The target is ribosomal RNA small subunit methyltransferase A from Rhodospirillum rubrum: MSDPIDVAAETPGDGLPPLREVIATHGLDARRSLGQNFLFDLNLTGRIARAGGEIDQGTVIEIGPGPGGLTRALLGAGARRVIAIERDSRCRGVLAEIAAVWPGRLETIEGDALDIDVAALGEAPRRVIANLPYNVATPLLIGWLRHASAFERFVLMFQKEVVDRLAARPGTKDYGRLSVITQWLCEVRPLFDVNPRAFTPPPKVVSTVVRIDPRPQPLAPARMETLERVTAAAFGQRRKMLRASLKALGDAEGLCAAAGLDPTARAETIPVEGFAALARAVDAAGSV

The starting design is an 88-residue minibinder: MEKVDYEKFFKREENYSPDLPTQLFLAGFDFDDDEKEEFLEKLTDKELEFFKLFIEFVVNVTGFGKDYAEFVHEMIEEVLEKRKRKRR

Here is the predicted structure of the unmutated complex.
Amino acid sequence: MSDPIDVAAETPGDGLPPLREVIATHGLDARRSLGQNFLFDLNLTGRIARAGGEIDQGTVIEIGPGPGGLTRALLGAGARRVIAIERDSRCRGVLAEIAAVWPGRLETIEGDALDIDVAALGEAPRRVIANLPYNVATPLLIGWLRHASAFERFVLMFQKEVVDRLAARPGTKDYGRLSVITQWLCEVRPLFDVNPRAFTPPPKVVSTVVRIDPRPQPLAPARMETLERVTAAAFGQRRKMLRASLKALGDAEGLCAAAGLDPTARAETIPVEGFAALARAVDAAGSV
Amino acid sequence: MEKVDYEKFFKREENYSPDLPTQLFLAGFDFDDDEKEEFLEKLTDKELEFFKLFIEFVVNVTGFGKDYAEFVHEMIEEVLEKRKRKRR
């Protein structure tokens, strides 16, 4: 749920140049190999920052700030502490200029987010609020979900197809493994679509801002490794009955019975809790 | 496992569509077997070879999908072998 705090009008003037000037001054042409699509729309970065909720508490982690548009929005909206991870060394100067405007509130780490234990940065509650590089955005999220309990909230942008799959409900065409694993650990709430023209360069497709809130505990008990195996089997043959698709895991009908599931049902109809129950049944059978 | 520098990784393969990494992730992780097979048949030989490397990258980064990645890798090899036989 969106935080009612709207700090856009509280403090005039970060005193920093417009983003186009920042990019020109620091030679920050977007690089395709880094997956860069920069956000210049201040209304958009403001909306993203506000979706973070109570960012005046704990730590906001920003991956790939680039020229700092979202960074400035976060700090201007009252973020208590921003830790920015940026591998593009061209951004060092602009991030230092931003840090000077808000003493003690922005820390930068030069490095690859893939090599950094984001779950251990700063103090709780931790929020990741970022315009991630699209070429690695989904793998980054999945990696963080292995440590979901370390985070209070993710506010991220993905291609709309990805968000549709993250948020899909049973019985819809987009419901699959990504839906099950993500929703098992988190509540997923698509917030709004973003026109490609809001980015420079524009991506080819519509993006969606999504809020992902880790649960205090998974929706139902299961071992993640077993849930991965169960969803791979079931969704690999999503149009077949579970009694057929789960044969690779052993006694498919016995597993369904133990999980309280109809063996003639298809994977796409099974709620997240049903897959967790199947995972528990697999582990109880010793199938590992 | 060797640390992956993804800037260098994607730069070497710069002739690919900007959409390709997202689609490769979805195909490897979320598509059903029929969708995956249909998707693989649309890829060029170079894109299929890149997909094998991309799967390893994803497993290394996320820790997810190791067994599933081996299955997808085998599907890719089957497509490449079929194409080699047809060219002869």

The binder's first and fourth helices meet a patch around target L114, V136 and P139, bordered by R87 and D112. Its second helix runs past target Q159, E161, R165 and L178, and the following loop reaches G236 and R238. All structures and binding outcomes here are computed, not measured.

## Trial 1: L26R and D32Y

Binder L26, in helix 2, lies against target E161 and R165, while loop residue D32 rests on target G236 and R238. Against the starting design, L26R and D32Y are predicted to leave a far poorer binder.

No reliable bound structure emerges, so new contacts cannot be read. An arginine beside target R165 may be repelled, or losing an acid near R238 may hurt. Neither substitution is kept.

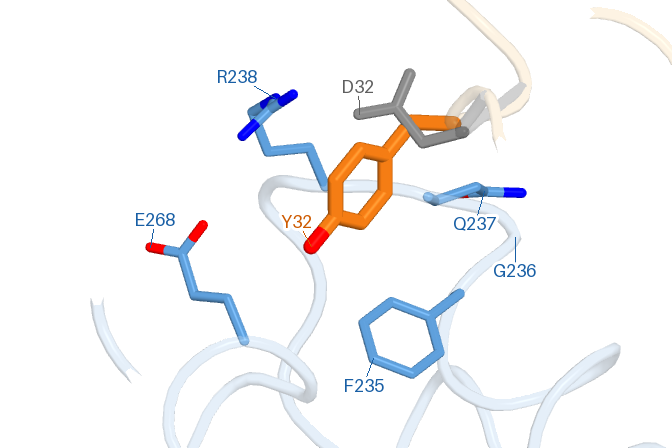
D32Y near target G236 and R238, with the old side chain gray, the new one orange and target residues blue. These views use one predicted model apiece and draw its polar contacts as dashes; only those that persist from model to model count as bonds in the text.

## Trial 2: Y6M and F64Y

Binder Y6, in helix 1, touches target R87, D112, L114 and V136. F64, in the loop after helix 4, touches target I142, R146 and M224. Carrying Y6M and F64Y, the binder is predicted to bind about as well as before.

M6 keeps the nonpolar partners L114 and V136, and Y64 keeps I142 while reaching I181 and E228. Preserved hydrophobic contact may explain the tolerance. The starting design stays.

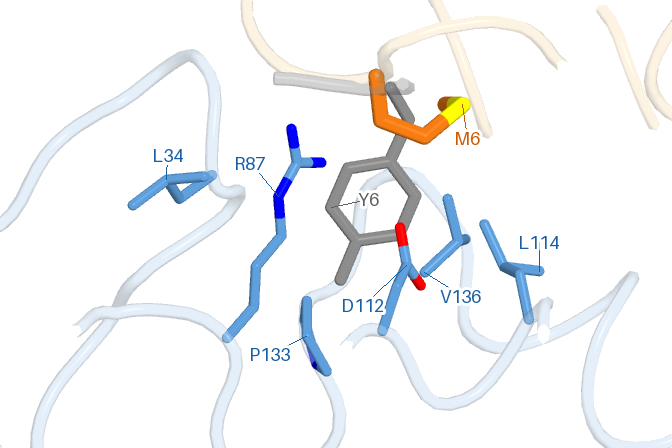
Y6M beside target R87, D112, L114 and V136.

## Trial 3: K3E, E7K, F10K and P18D

Binder K3 and E7 form salt bridges with target D115 and R31, respectively. F10, in helix 1, touches target S33 and N135, and loop residue P18 touches R32 and K204. Modeling suggests that with K3E, E7K, F10K and P18D the binder roughly retains its affinity.

Both salt bridges disappear, K10 sits near the like-charged target R87, and D18 only grazes R32. Those bridges seem dispensable, perhaps because water competes well for exposed charges. The set is not adopted.

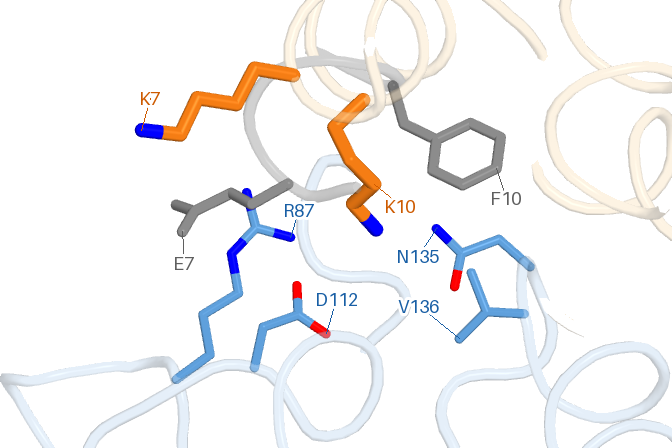
F10K and E7K, with the old binder laid onto the new pose and target R87, D112, N135 and V136 drawn.

## Trial 4: D5A, F25Y, F29L and F54D

Binder D5 pairs with target R87. In helix 2, F25 covers target T138 and P139, and F29 lies against R177 and L178. F54, in helix 4, brushes target N135. Against the starting design, D5A, F25Y, F29L and F54D are predicted to leave a much weaker binder.

The complex cannot be modeled with confidence. Altering both helix 2 rings could spoil the fit, and a charge at 54 could disturb the binder's own fold. All are dropped.

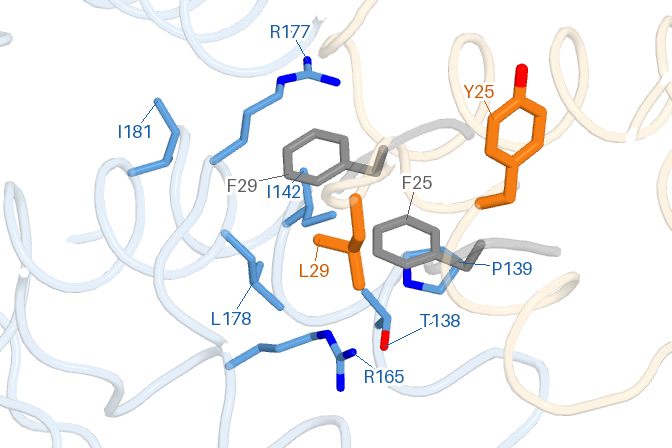
F29L and F25Y near target T138, P139, R177 and L178.

## Trial 5: L26M and F54L

Binder L26 sits against target E161 and R165, and F54 lies at the fringe near N135. Carrying L26M and F54L, the binder is severely impaired in predicted binding.

Again there is no dependable pose, although both substitutions stay hydrophobic. Position 26 may need leucine's branched shape, which would also fit trial 1, but F54L could equally be responsible. The starting design remains the best so far.

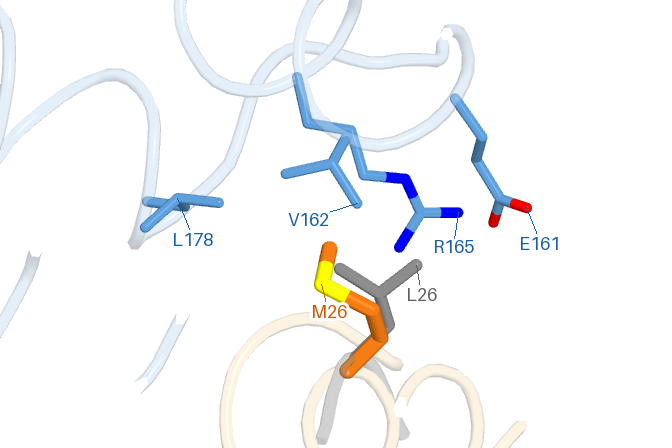
L26M among target E161, V162, R165 and L178.

## Trial 6: E7K, E13M, F31Y and D33N

In helix 1, binder E7 pairs with target R31, while E13 has no lasting partner. Loop residue F31 leans on target R165, and D33, in helix 3, makes a backbone hydrogen bond with G236. Modeling suggests that with E7K, E13M, F31Y and D33N the binder gains affinity.

M13 now lies against target N135, and N33 adds a hydrogen bond to the G236 backbone. K7 loses its contacts and Y31 only skims R165. Either new contact could contribute, and all four substitutions are carried forward.

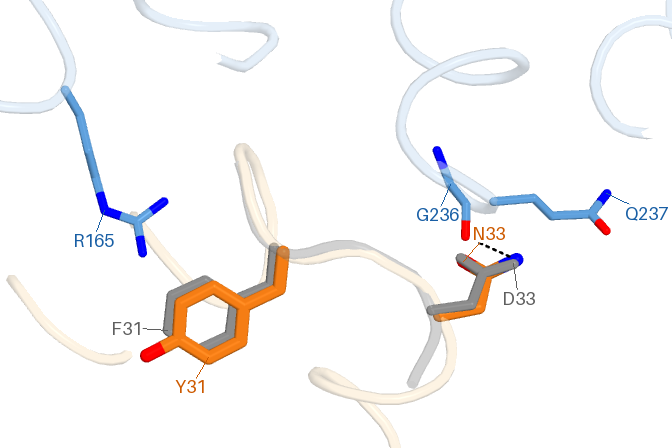
D33N and F31Y beside target R165, G236 and Q237.

## Trial 7: F10Q, P18E, T22N and D32T

Binder F10 now rests on target L114 and V136. P18 touches target R32, T22 in helix 2 touches Q159, and D32 touches G236 and R238. Against the best design so far, F10Q, P18E, T22N and D32T are predicted to leave a poorer binder.

Q10 and N22 hydrogen-bond to target R87 and Q159, respectively, but position 10 leaves the nonpolar patch, E18 makes only glancing contacts and T32 loses G236. The polar gains may not repay the lost packing. None is kept.

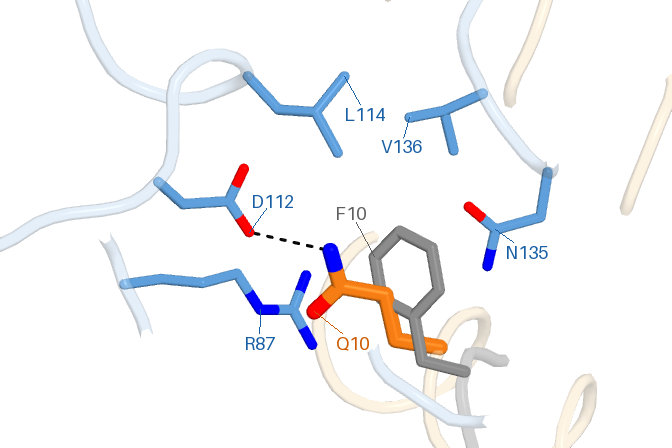
F10Q among target R87, D112, L114 and V136.

## Trial 8: Y31F and N33D

Binder Y31 skims target R165 and F235, and N33 hydrogen-bonds to G236. Carrying the reversions Y31F and N33D, the binder is essentially unchanged in predicted binding.

F31 settles against R165, and D33 keeps the backbone-to-backbone bond but loses the extra one. This suggests that the gain in trial 6 comes from E7K or E13M, with M13 the likelier source because it adds a contact. Y31 and N33 stay.

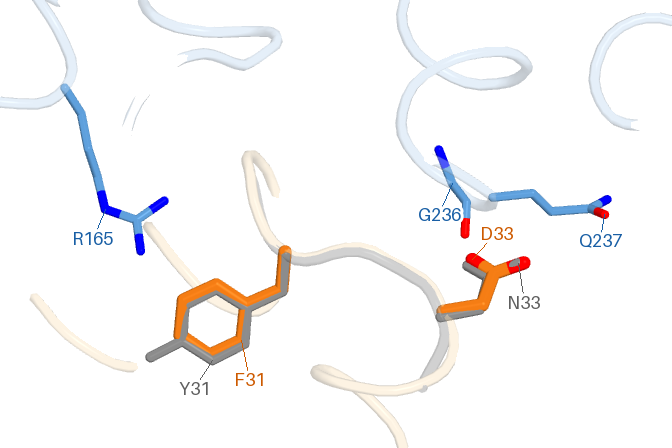
N33D and Y31F near target R165 and G236.

## Trial 9: Y31E and F57P

Binder Y31 lightly contacts target R165, while F57, in helix 4, covers L114, V136 and P139. Modeling suggests that with Y31E and F57P the binder loses a great deal of affinity.

E31 forms a salt bridge with R165, but P57 has no stable contact with the target. Proline removes a large hydrophobic surface and tends to break helices, making it the likelier culprit. Both are discarded.

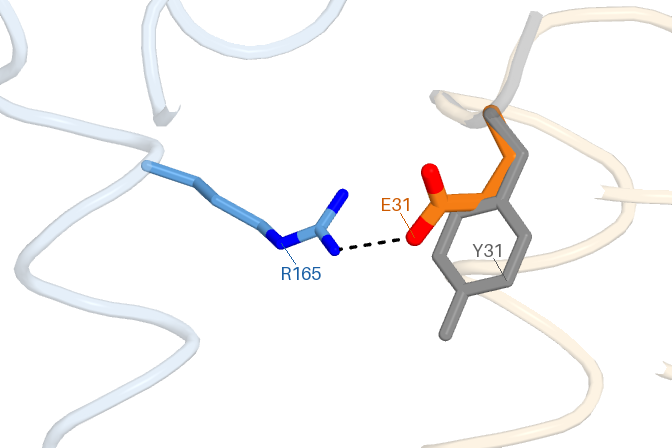
Y31E next to target R165.

## Trial 10: F10R and F64M

Binder F10 lies on target L114 and V136, and F64 contacts I142, R146, I181, M224 and E228. Against the best design so far, F10R and F64M are predicted to leave a better binder.

R10 keeps both nonpolar partners and adds a salt bridge to target D112, despite the positive R87 nearby. Arginine's long stem and charged tip may suit this mixed surface, whereas lysine in trial 3 makes no such bridge. M64 retains I142, M224 and E228, and binder D32 gains a bridge to target R239. The credit cannot be divided, and both substitutions go forward.

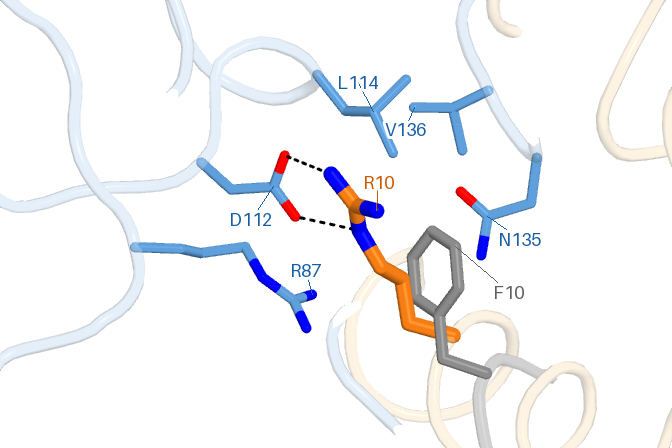
F10R among target R87, D112, L114 and V136.

## Trial 11: D32S and I76V

Binder D32 touches target G236 and R238 and pairs with R239. I76, in helix 5, has no lasting target contact. Carrying D32S and I76V, the binder is predicted to match the best design so far.

S32 gives up the salt bridge and only brushes the target, while V76 stays out of contact. The R239 bridge apparently contributes little. Neither substitution is adopted.

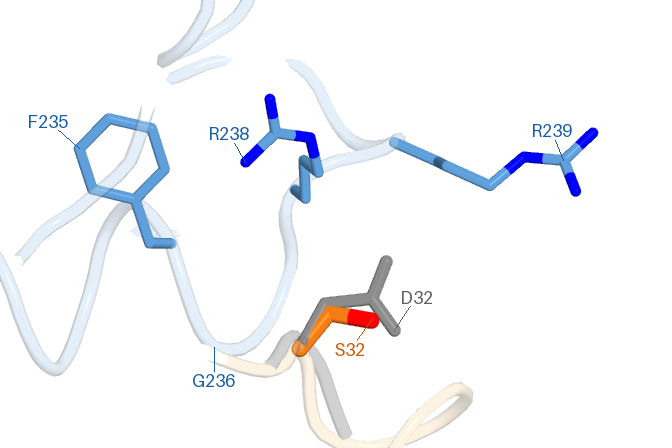
D32S beside target G236, R238 and R239.

## Trial 12: P18D and R88S

Binder P18 grazes target R32 and N135, and the terminal R88 has no steady partner. Modeling suggests that with P18D and R88S the affinity stays about the same.

D18 forms a salt bridge with target R32, while binder M13 loses V136 and D32 loses R239. The changes may offset each other, or each may be minor. Neither substitution is kept.

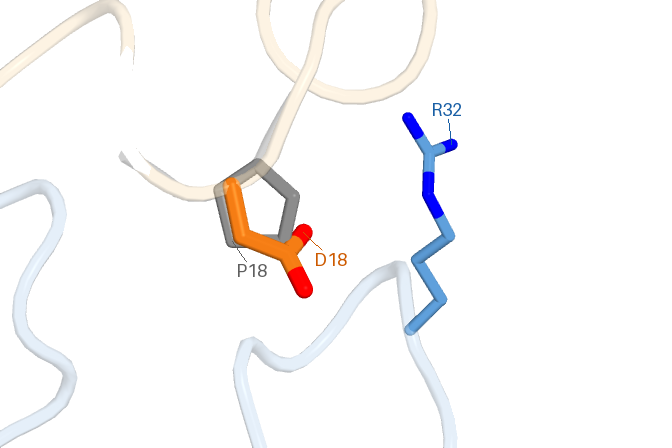
P18D beside target R32.

## Trial 13: R10E, Y31Q, F57L and T62Y

Binder R10 bridges to target D112 and touches L114 and V136, and Y31 rests on R165. In helix 4, F57 covers target L114 and P139, and T62 touches P139 and I142. Against the best design so far, R10E, Y31Q, F57L and T62Y are predicted to leave a far poorer binder.

E10 pairs with target R87 but abandons the nonpolar patch, L57 scarcely reaches L114, and Q31 loses R165. Y62 spreads onto L140 and G143, while binder M13 and V61 lose contacts. Thinner hydrophobic packing is a plausible cause, and the set is dropped.

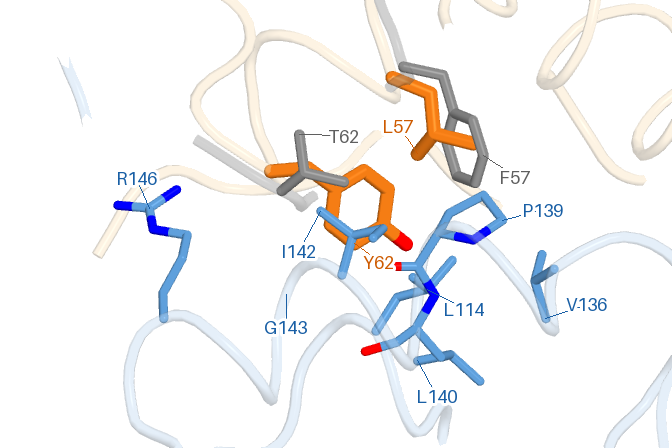
T62Y and F57L near target L114, P139, I142 and G143.

## Trial 14: E14D and F25L

Binder E14, in helix 1, touches target S33, and F25 covers T138 and P139. Carrying E14D and F25L, the binder is impaired in predicted binding.

D14 adds a salt bridge to target R87 and a hydrogen bond to N135, and L25 keeps its partners. Binder T22 loses its bond to the target Y134 backbone, and Y31 loses R165. The contacts give no clear explanation, though leucine may fill the space less well than a ring. Neither substitution is kept.

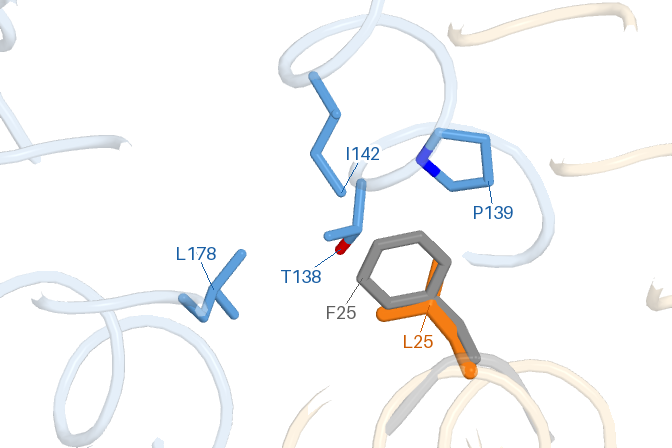
F25L near target T138, P139, I142 and L178.

## Trial 15: D32S and F54Y

Binder D32 contacts target G236, R238 and R239, while F54 now has no persistent target contact. Modeling suggests that with D32S and F54Y the binder largely retains its affinity.

S32 keeps only R238, and Y54 just reaches target P139. The acid at 32 again looks optional, and position 54 appears to accept another aromatic ring. Neither is adopted.

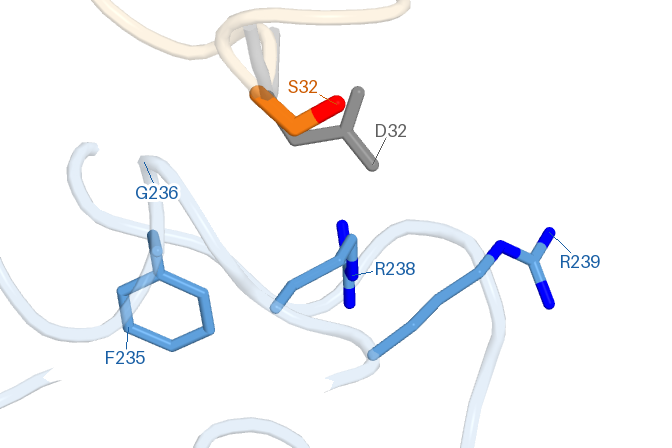
D32S with target F235, G236, R238 and R239.

## What this target wants

The best design overall comes from trial 10 and carries E7K, F10R, E13M, F31Y, D33N and F64M: MEKVDYKKFRKRMENYSPDLPTQLFLAGFDYDNDEKEEFLEKLTDKELEFFKLFIEFVVNVTGMGKDYAEFVHEMIEEVLEKRKRKRR

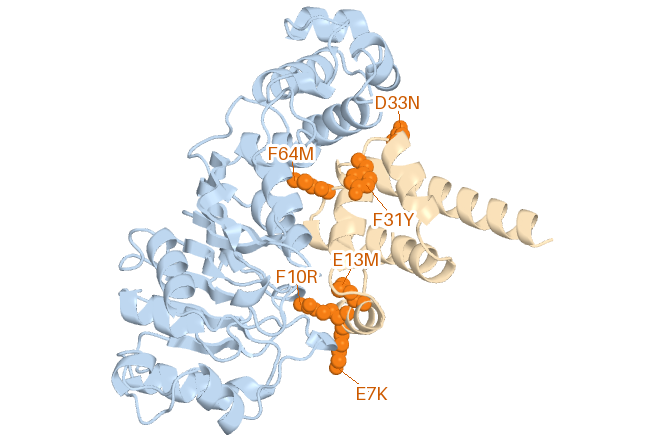
The final complex, with the target pale blue, the binder pale orange and side chains that differ from the start as orange spheres.

Its interface is confidently modeled, and it is predicted to bind better than the start. Most lessons remain inferences, since substitutions are always tested in groups.

The predictions favor hydrophobic cover over target L114, V136, P139 and I142, supplied by binder F57, V61, T62 and M64, with M13 nearby on N135 and V136. Position 10 does best with arginine, which spans the nonpolar patch and target D112. In helix 2, they favor keeping F25, L26 and F29. The accompanying polar contacts run from binder T22, Q23 and D30 to target Q159, E161 and R165, though Q23 and D30 are never varied.

Position 31 accepts phenylalanine or tyrosine, and positions 6, 18, 32 and 33 tolerate some change. The predictions argue against proline or a smaller side chain at 57, nonaromatic residues at 54, and trading hydrophobic packing for a new salt bridge or hydrogen bond.